# Nanobody design against a Serratia LuxR C-terminal-related transcriptional regulator

Target sequence: MDRDHIKITERERDVLICLSFGMDLSNVASFLDIHRKTASYYKNSIMKRLGFRKTALLLEWLRTESARELIYYN

Starting nanobody, numbered sequentially along the chain: QVQLVESGGGLVQPGRSLRLSCAASGYTLSNSVVAWYRQAPGKQRELVASINSEGMTLYADSVKGRFTISRDNGKNTVYLQMNSLKPEDTAVYYCNVPFRDYWGQGTQVTVSS

Folding the sequences together gives this model.
């Protein structure tokens, strides 16, 4: 799957950045000053859009150059 | 109506320091995460630093050890102290409140001999 062409929202990007720094959902929510339910919602939206069925696969992908390009690509 | 106003940019020589300020009106920054982004001409916007309401910070690898983000809740202001500036730090610097889509207009930082 070519994930480099998938568009993500600003809020999805904010959550991805926190996850890329190694935060779990509770820490993401605390760091972004949002409800944990909101952080979970955007993580699940990201996983569905990118085609990941397991969080562990998303987290592994976040360490790649392709993920950095998606996160910082406008 | 929310406004974020960056200030403190300028032209400086390599190795020098600048302190950027992000002052907010219409919104209380002390209860929110605030981020600094930068964008050089022809390049993608990148996260520089962020600080949340509890004082937790994140830094891009390229600025760790040189830049420090901080807040002054009494002035509703967030700062970016930029030490040991390099030409590659040349960019427009924006402050932003994540998830609220509040952005400043930016302040130019130019590091050149």
């Amino acid at each position: 799957m070519d994930r480099d062409h998938i568009k993500i929202t600003e809020r999805e990007r904010d959550v991805l950045i926190c996850l890329s720094f190694g935060m779990d959902l509770s820490n993401v929510a605390s760091f972004l000053d949002i409800h944990r339910k909101t952080a979970s919602y955007y993580k699940n939206s990201i996983m569905k859009r990118l085609g990941f069925r397991k969080t562990a696969l998303l987290l592994e992908w976040l360490r790649t150059e392709s993920a950095r390009e998606l996160i910082y690509y406008n | 109506q929310v406004q974020l106003v960056e200030s403190g940019g300028g032209l400086v020589q390599p190795g020098r320091s600048l302190r950027l300020s992000c002052a907010a009106s219409g919104y209380t920054l002390s209860n929110s995460v605030v981020a600094w982004y930068r964008q050089a001409p022809g390049k993608q916007r990148e996260l520089v630093a962020s600080i949340n309401s509890e004082g937790m910070t994140l830094y891009a690898d390229s600025v760790k050890g040189r830049f420090t983000i901080s807040r002054d809740n009494g002035k509703n202001t967030v700062y970016l102290q930029m030490n040991s500036l390099k030409p590659e730090d040349t960019a427009v610097y924006y402050c932003n409140v994540p998830f609220r889509d509040y952005w400043g207009q930016g302040t130019q930082v130019t590091v050149s001999s």

All structures and effects on binding described here come from computational prediction, not from laboratory measurement.

## Trial 1: L58P+P98I

In the nanobody's CDR2, L58 rests against target F21, M23 and F31, while P98 in CDR3 only grazes target D14 and L32. The pair L58P+P98I is predicted to be severely damaging, and no reliable pose emerges. Proline may distort the CDR2 strand and give up hydrophobic contact, but the two swaps cannot be judged separately.

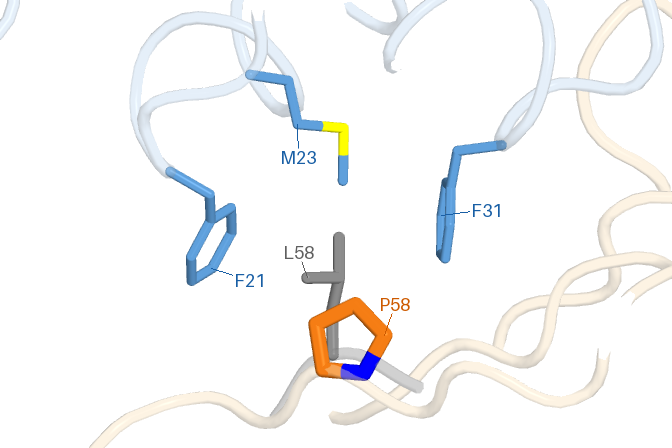
L58P laid onto the earlier pose near F21, M23 and F31, with the old side chain gray, the new one orange and target residues blue. Dashes in these pictures mark polar contacts in a single prediction; the discussion ignores those that don't recur across predictions.

## Trial 2: P98M

P98M alone replaces the CDR3 proline that skims target D14 and L32. The variant is expected to be a stronger binder and becomes the running best. M98 lies against target D14, probably because its longer, flexible side chain reaches a surface that proline cannot.

Elsewhere, nanobody V33 and L47 gain contact with target F31 and F21 respectively, and nanobody N52 hydrogen-bonds to the F31 backbone. V33 loses its backbone hydrogen bond to target D33, and nanobody R45 its salt bridge with target E10.

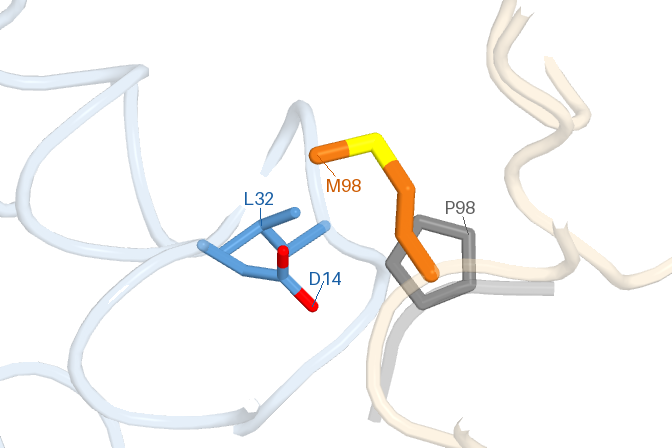
P98M with target D14 and L32.

## Trial 3: Y59V

Y59 in CDR2 has only marginal contact with target F21. Y59V is predicted to be tolerated, and the running best stands. Valine is just as peripheral, so the aromatic ring seems to contribute little.

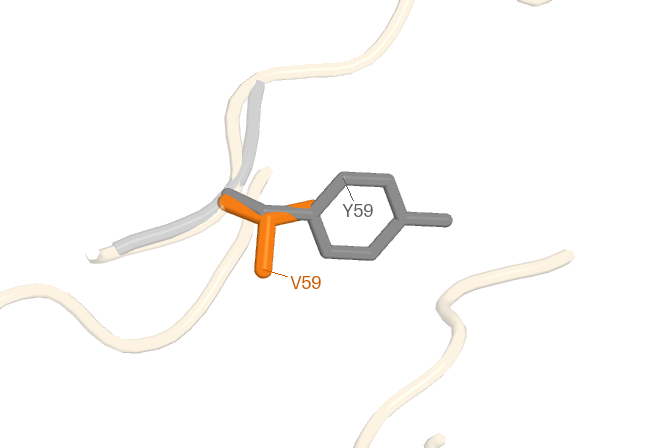
Y59V, with no target residue close enough to be drawn.

## Trial 4: N31S

N31S shortens a CDR1 residue that brushes target D33. Predicted affinity hardly moves, and the swap is not kept. Serine makes the same faint contact, suggesting that neither polar side chain is much engaged.

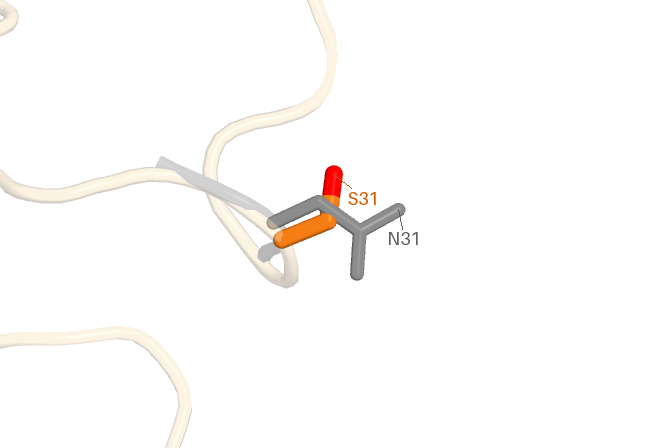
N31S, with no target residue close enough to be drawn.

## Trial 5: S53F

In the running best, CDR2 residue S53 makes only light contact with target D33. S53F is predicted to destabilize the complex greatly, leaving no dependable binding pose. A bulky ring probably fits poorly beside this acidic loop residue.

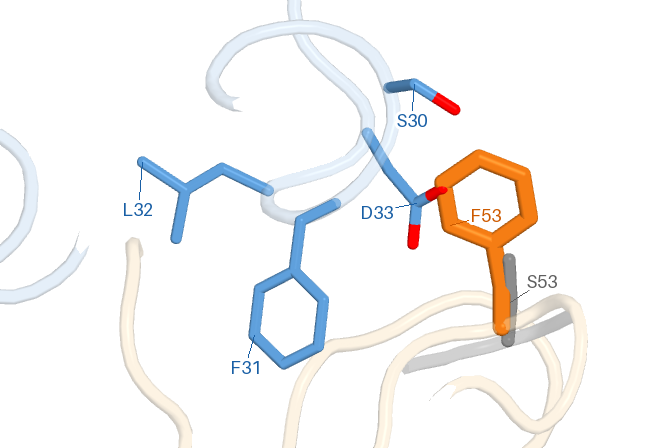
S53F laid onto the earlier pose near target S30, F31, L32 and D33.

## Trial 6: V33T

V33 in CDR1 sits against target F31 and L32. V33T is expected to enhance affinity and joins P98M in the running best. T33 keeps contact with F31 and adds hydrogen bonds to the F31 backbone and to target D33. Threonine has nearly the shape of valine, and its hydroxyl likely suits a spot where hydrophobic and polar groups meet.

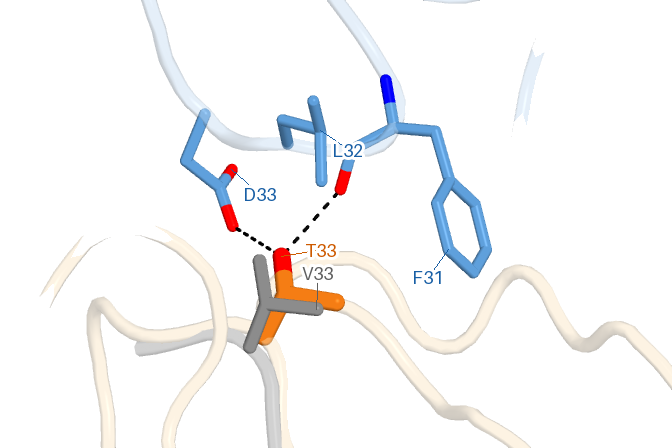
V33T with target F31, L32 and D33.

## Trial 7: E54K

E54K reverses the charge of a CDR2 residue that just reaches target S30. The predicted effect is neutral, so E54 stays. Lysine comes near S30 and target D33 but forms no salt bridge, which may be why the charge matters little.

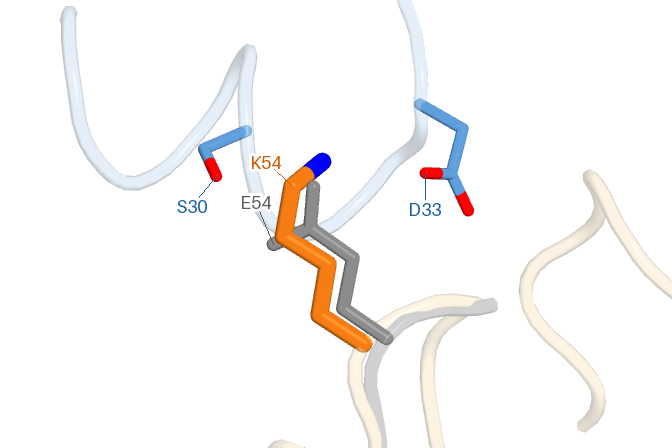
E54K with target S30 and D33.

## Trial 8: S53H

With T33 in place, nanobody S53 hydrogen-bonds to target D33 through both backbone and side chain. S53H is expected to give a far weaker binder, with no convincing pose. Histidine can donate hydrogen bonds, yet it fares like phenylalanine, so size is the likely problem.

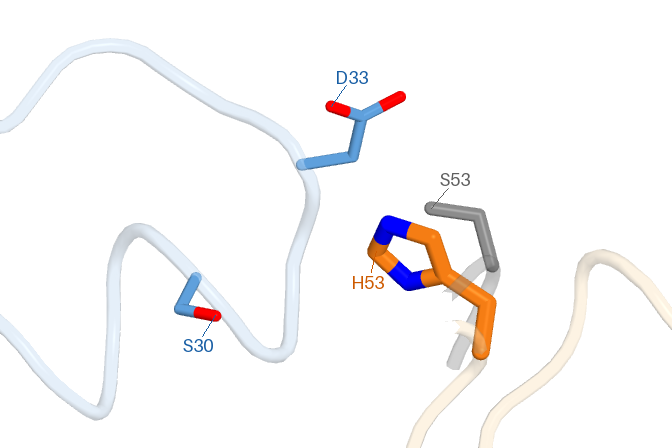
S53H with target S30 and D33.

## Trial 9: L58Q

L58Q puts an amide in place of the CDR2 leucine that covers target F21, M23 and F31. A sharp reduction in affinity is expected, and the complex cannot be modelled with confidence. Burying a polar group against these hydrophobic residues is probably costly.

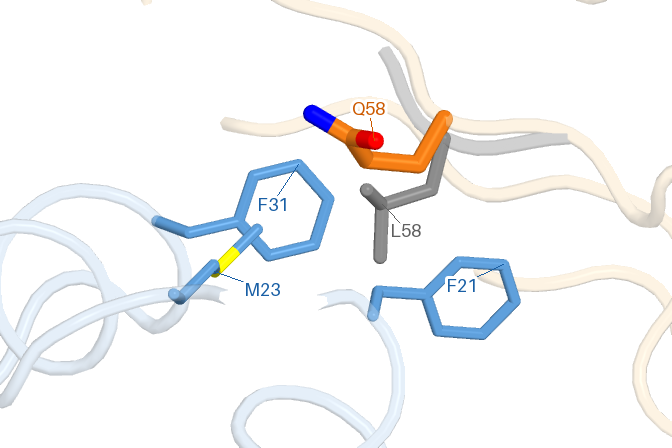
L58Q laid onto the earlier pose near target F21, M23 and F31.

## Trial 10: L58H

L58H presents an imidazole ring to the same patch of target F21, M23 and F31. This is predicted to be highly damaging and yields no trustworthy pose. Both the polarity and the flat shape of histidine may suit the patch less well than leucine.

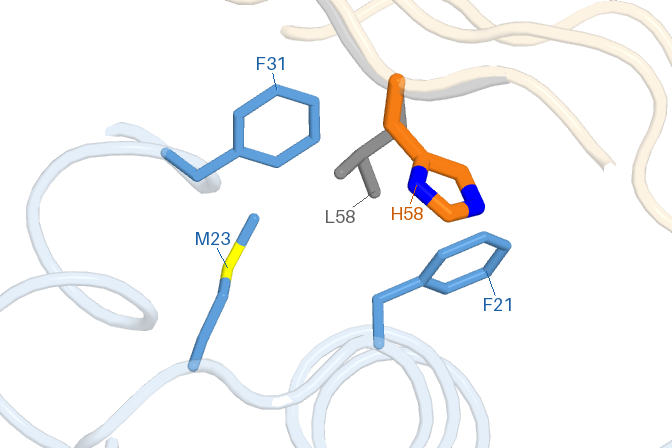
L58H laid onto the earlier pose near target F21, M23 and F31.

## Trial 11: S32T

S32 in CDR1 lies at the fringe of target D33. S32T is predicted to leave stability about the same and is not carried forward. T32 remains at the fringe. Nanobody T33 gains contact with target L32 while N52 loses its hydrogen bond to the target F31 backbone, changes that may offset each other.

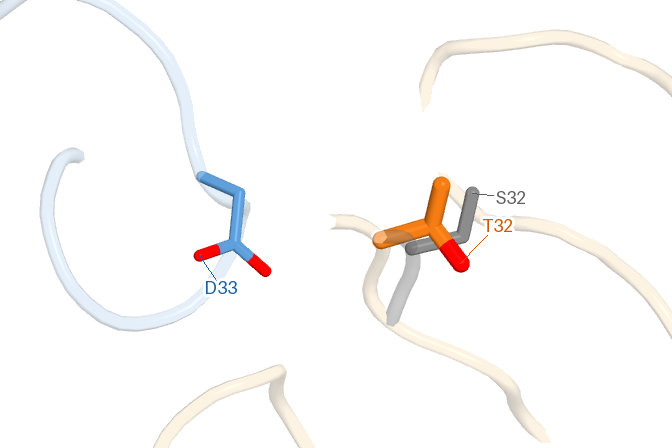
S32T with target D33.

## Trial 12: N52H+Y59L

Both swaps are in CDR2, where N52 touches target F31 and hydrogen-bonds to the backbone of S30 and F31, and Y59 grazes target F21. N52H+Y59L is predicted to destabilize the complex severely, and no credible pose remains. Since Y59V was neutral, disruption of the N52 hydrogen bonds is the likelier cause, though neither swap is tested alone.

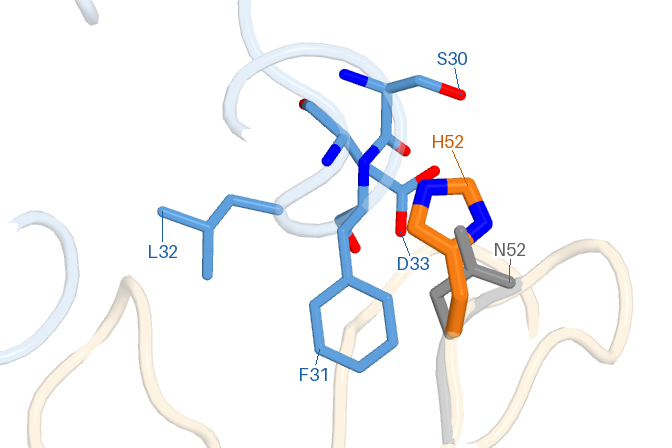
N52H laid onto the earlier pose near target S30, F31, L32 and D33.

## Trial 13: T57I+F99V

T57 in CDR2 brushes target F31. F99 in CDR3 contacts target R11, L32, I34, T38 and Y42, and its backbone hydrogen-bonds to R11 and D14. T57I+F99V is predicted to be tolerated, with no gain, and the running best is unchanged.

I57 stays peripheral, while V99 keeps only the D14 hydrogen bond and the L32 and I34 contacts. Nanobody R100 is no longer close to the like-charged target R11. That relief might offset the lost packing, but the contacts do not settle it.

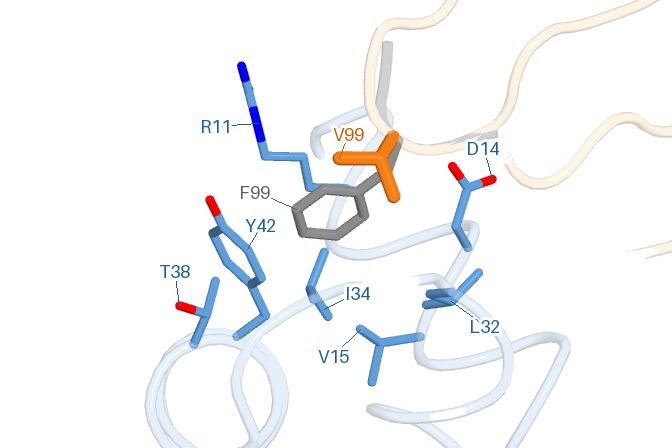
F99V with target R11, D14, V15, L32, I34, T38 and Y42.

## Trial 14: T57R

T57R places a long, charged side chain at the CDR2 position that skims target F31. No real change in affinity is expected, and threonine is retained. R57 makes equally little contact, consistent with a side chain facing solvent.

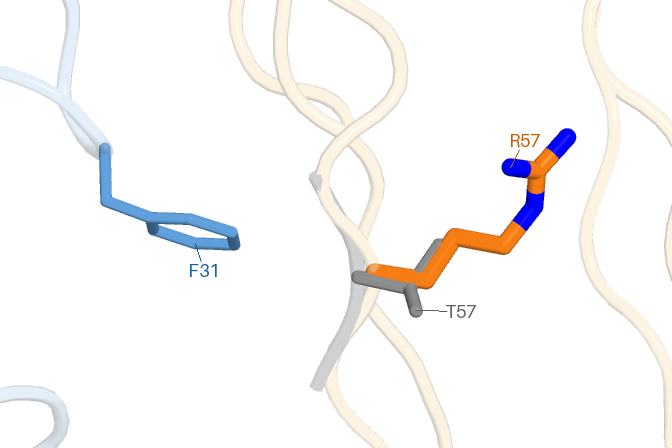
T57R with target F31.

## Trial 15: M56K

M56 in CDR2 leans on target F31. M56K is expected to reduce affinity greatly and is dropped. K56 leaves F31 for target S30, hydrogen-bonding to its backbone and side chain, and nanobody F99 loses contact with target L32. The new polar bonds apparently cannot replace hydrophobic cover of the F31 ring.

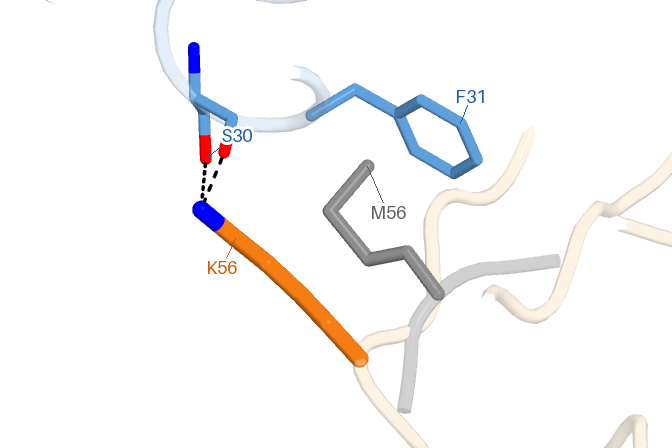
M56K with target S30 and F31.

## Trial 16: L58F

L58F enlarges the CDR2 side chain that meets target F21, M23 and F31. The variant is expected to be a much weaker binder, and its placement on the target is unreliable. Hydrophobicity alone seems insufficient here, perhaps because there is no room for a ring.

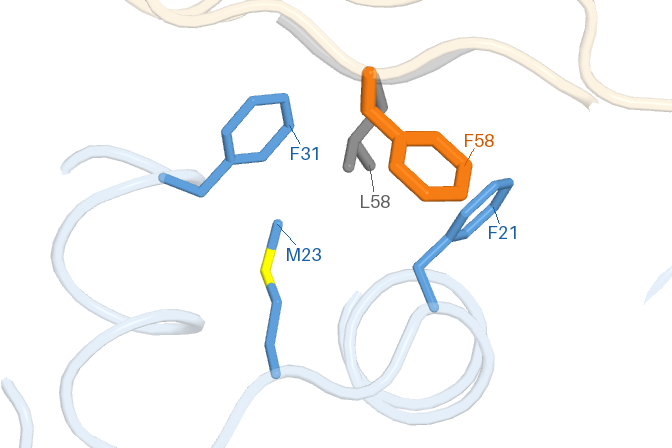
L58F laid onto the earlier pose near target F21, M23 and F31.

## Trial 17: L58I+D101G

Nanobody L58 contacts target F21, M23 and F31, while D101 in CDR3 presses against the similarly charged target E10. L58I+D101G is predicted to be advantageous and becomes the running best.

I58 keeps F21 and F31 but releases M23, and G101 has little contact with E10. In the framework, W103 gains a hydrogen bond to target E10, and Q44 one to the target E69 backbone. Nanobody N52 loses its F31 backbone bond, and F99 its L32 contact. Removing charge repulsion while keeping an aliphatic residue at 58 is a plausible explanation, but neither swap can take the credit alone.

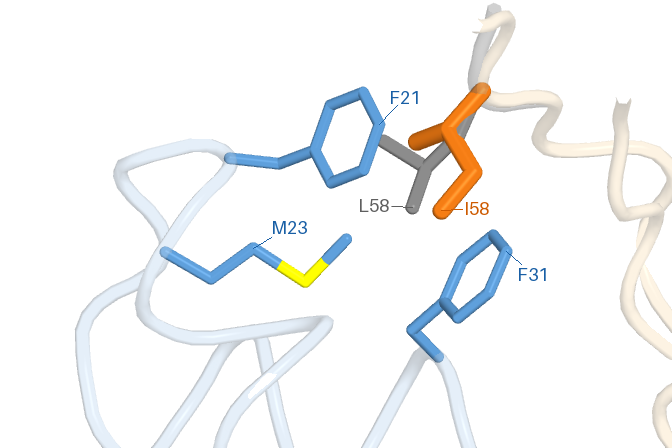
L58I with target F21, M23 and F31.

## Overall best: V33T+L58I+P98M+D101G

This design is expected to be a much stronger binder than the starting nanobody, and its interface is modelled with confidence.

Final sequence: QVQLVESGGGLVQPGRSLRLSCAASGYTLSNSTVAWYRQAPGKQRELVASINSEGMTIYADSVKGRFTISRDNGKNTVYLQMNSLKPEDTAVYYCNVMFRGYWGQGTQVTVSS

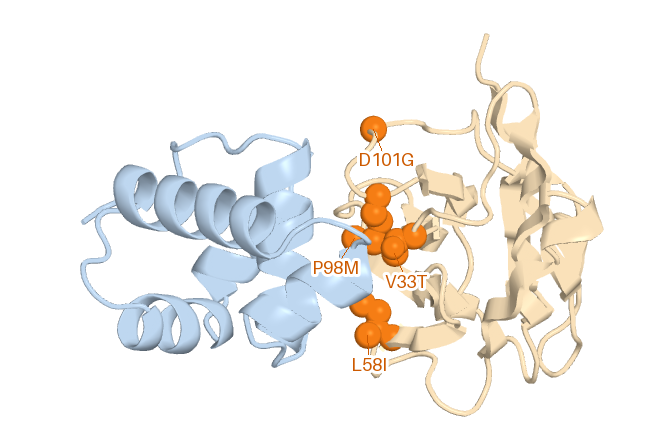
The final complex, with the target pale blue, the nanobody pale orange and the side chains that differ from the start as orange spheres.

## What the predictions favor for this target

Target F31 is the hub, surrounded by nanobody T33, S50, N52, M56 and I58. The predictions favor hydrophobic methionine over lysine at nanobody position 56. At 58, which also meets target F21, they favor leucine or isoleucine, and every design with proline, a polar residue or a ring there fares much worse.

The neighboring stretch of the target, S30 to D33, suits small hydrogen-bonding side chains: threonine at nanobody position 33, serine at 53 and probably asparagine at 52. Rings at 53 are best avoided.

In CDR3, methionine at 98 is favored over proline for reaching target D14 and L32. F99 contacts target R11, I34, T38 and Y42, although valine is tolerated there alongside T57I. An acidic residue at 101, next to target E10, is probably worth avoiding.

Framework residues Y37, Q44, E46 and L47 gather around target Y72, and W103 bonds to target E10, but none of them is varied here. Nanobody positions 31, 32, 54, 57 and 59 lie at the margins, where the swaps tried alone make little predicted difference.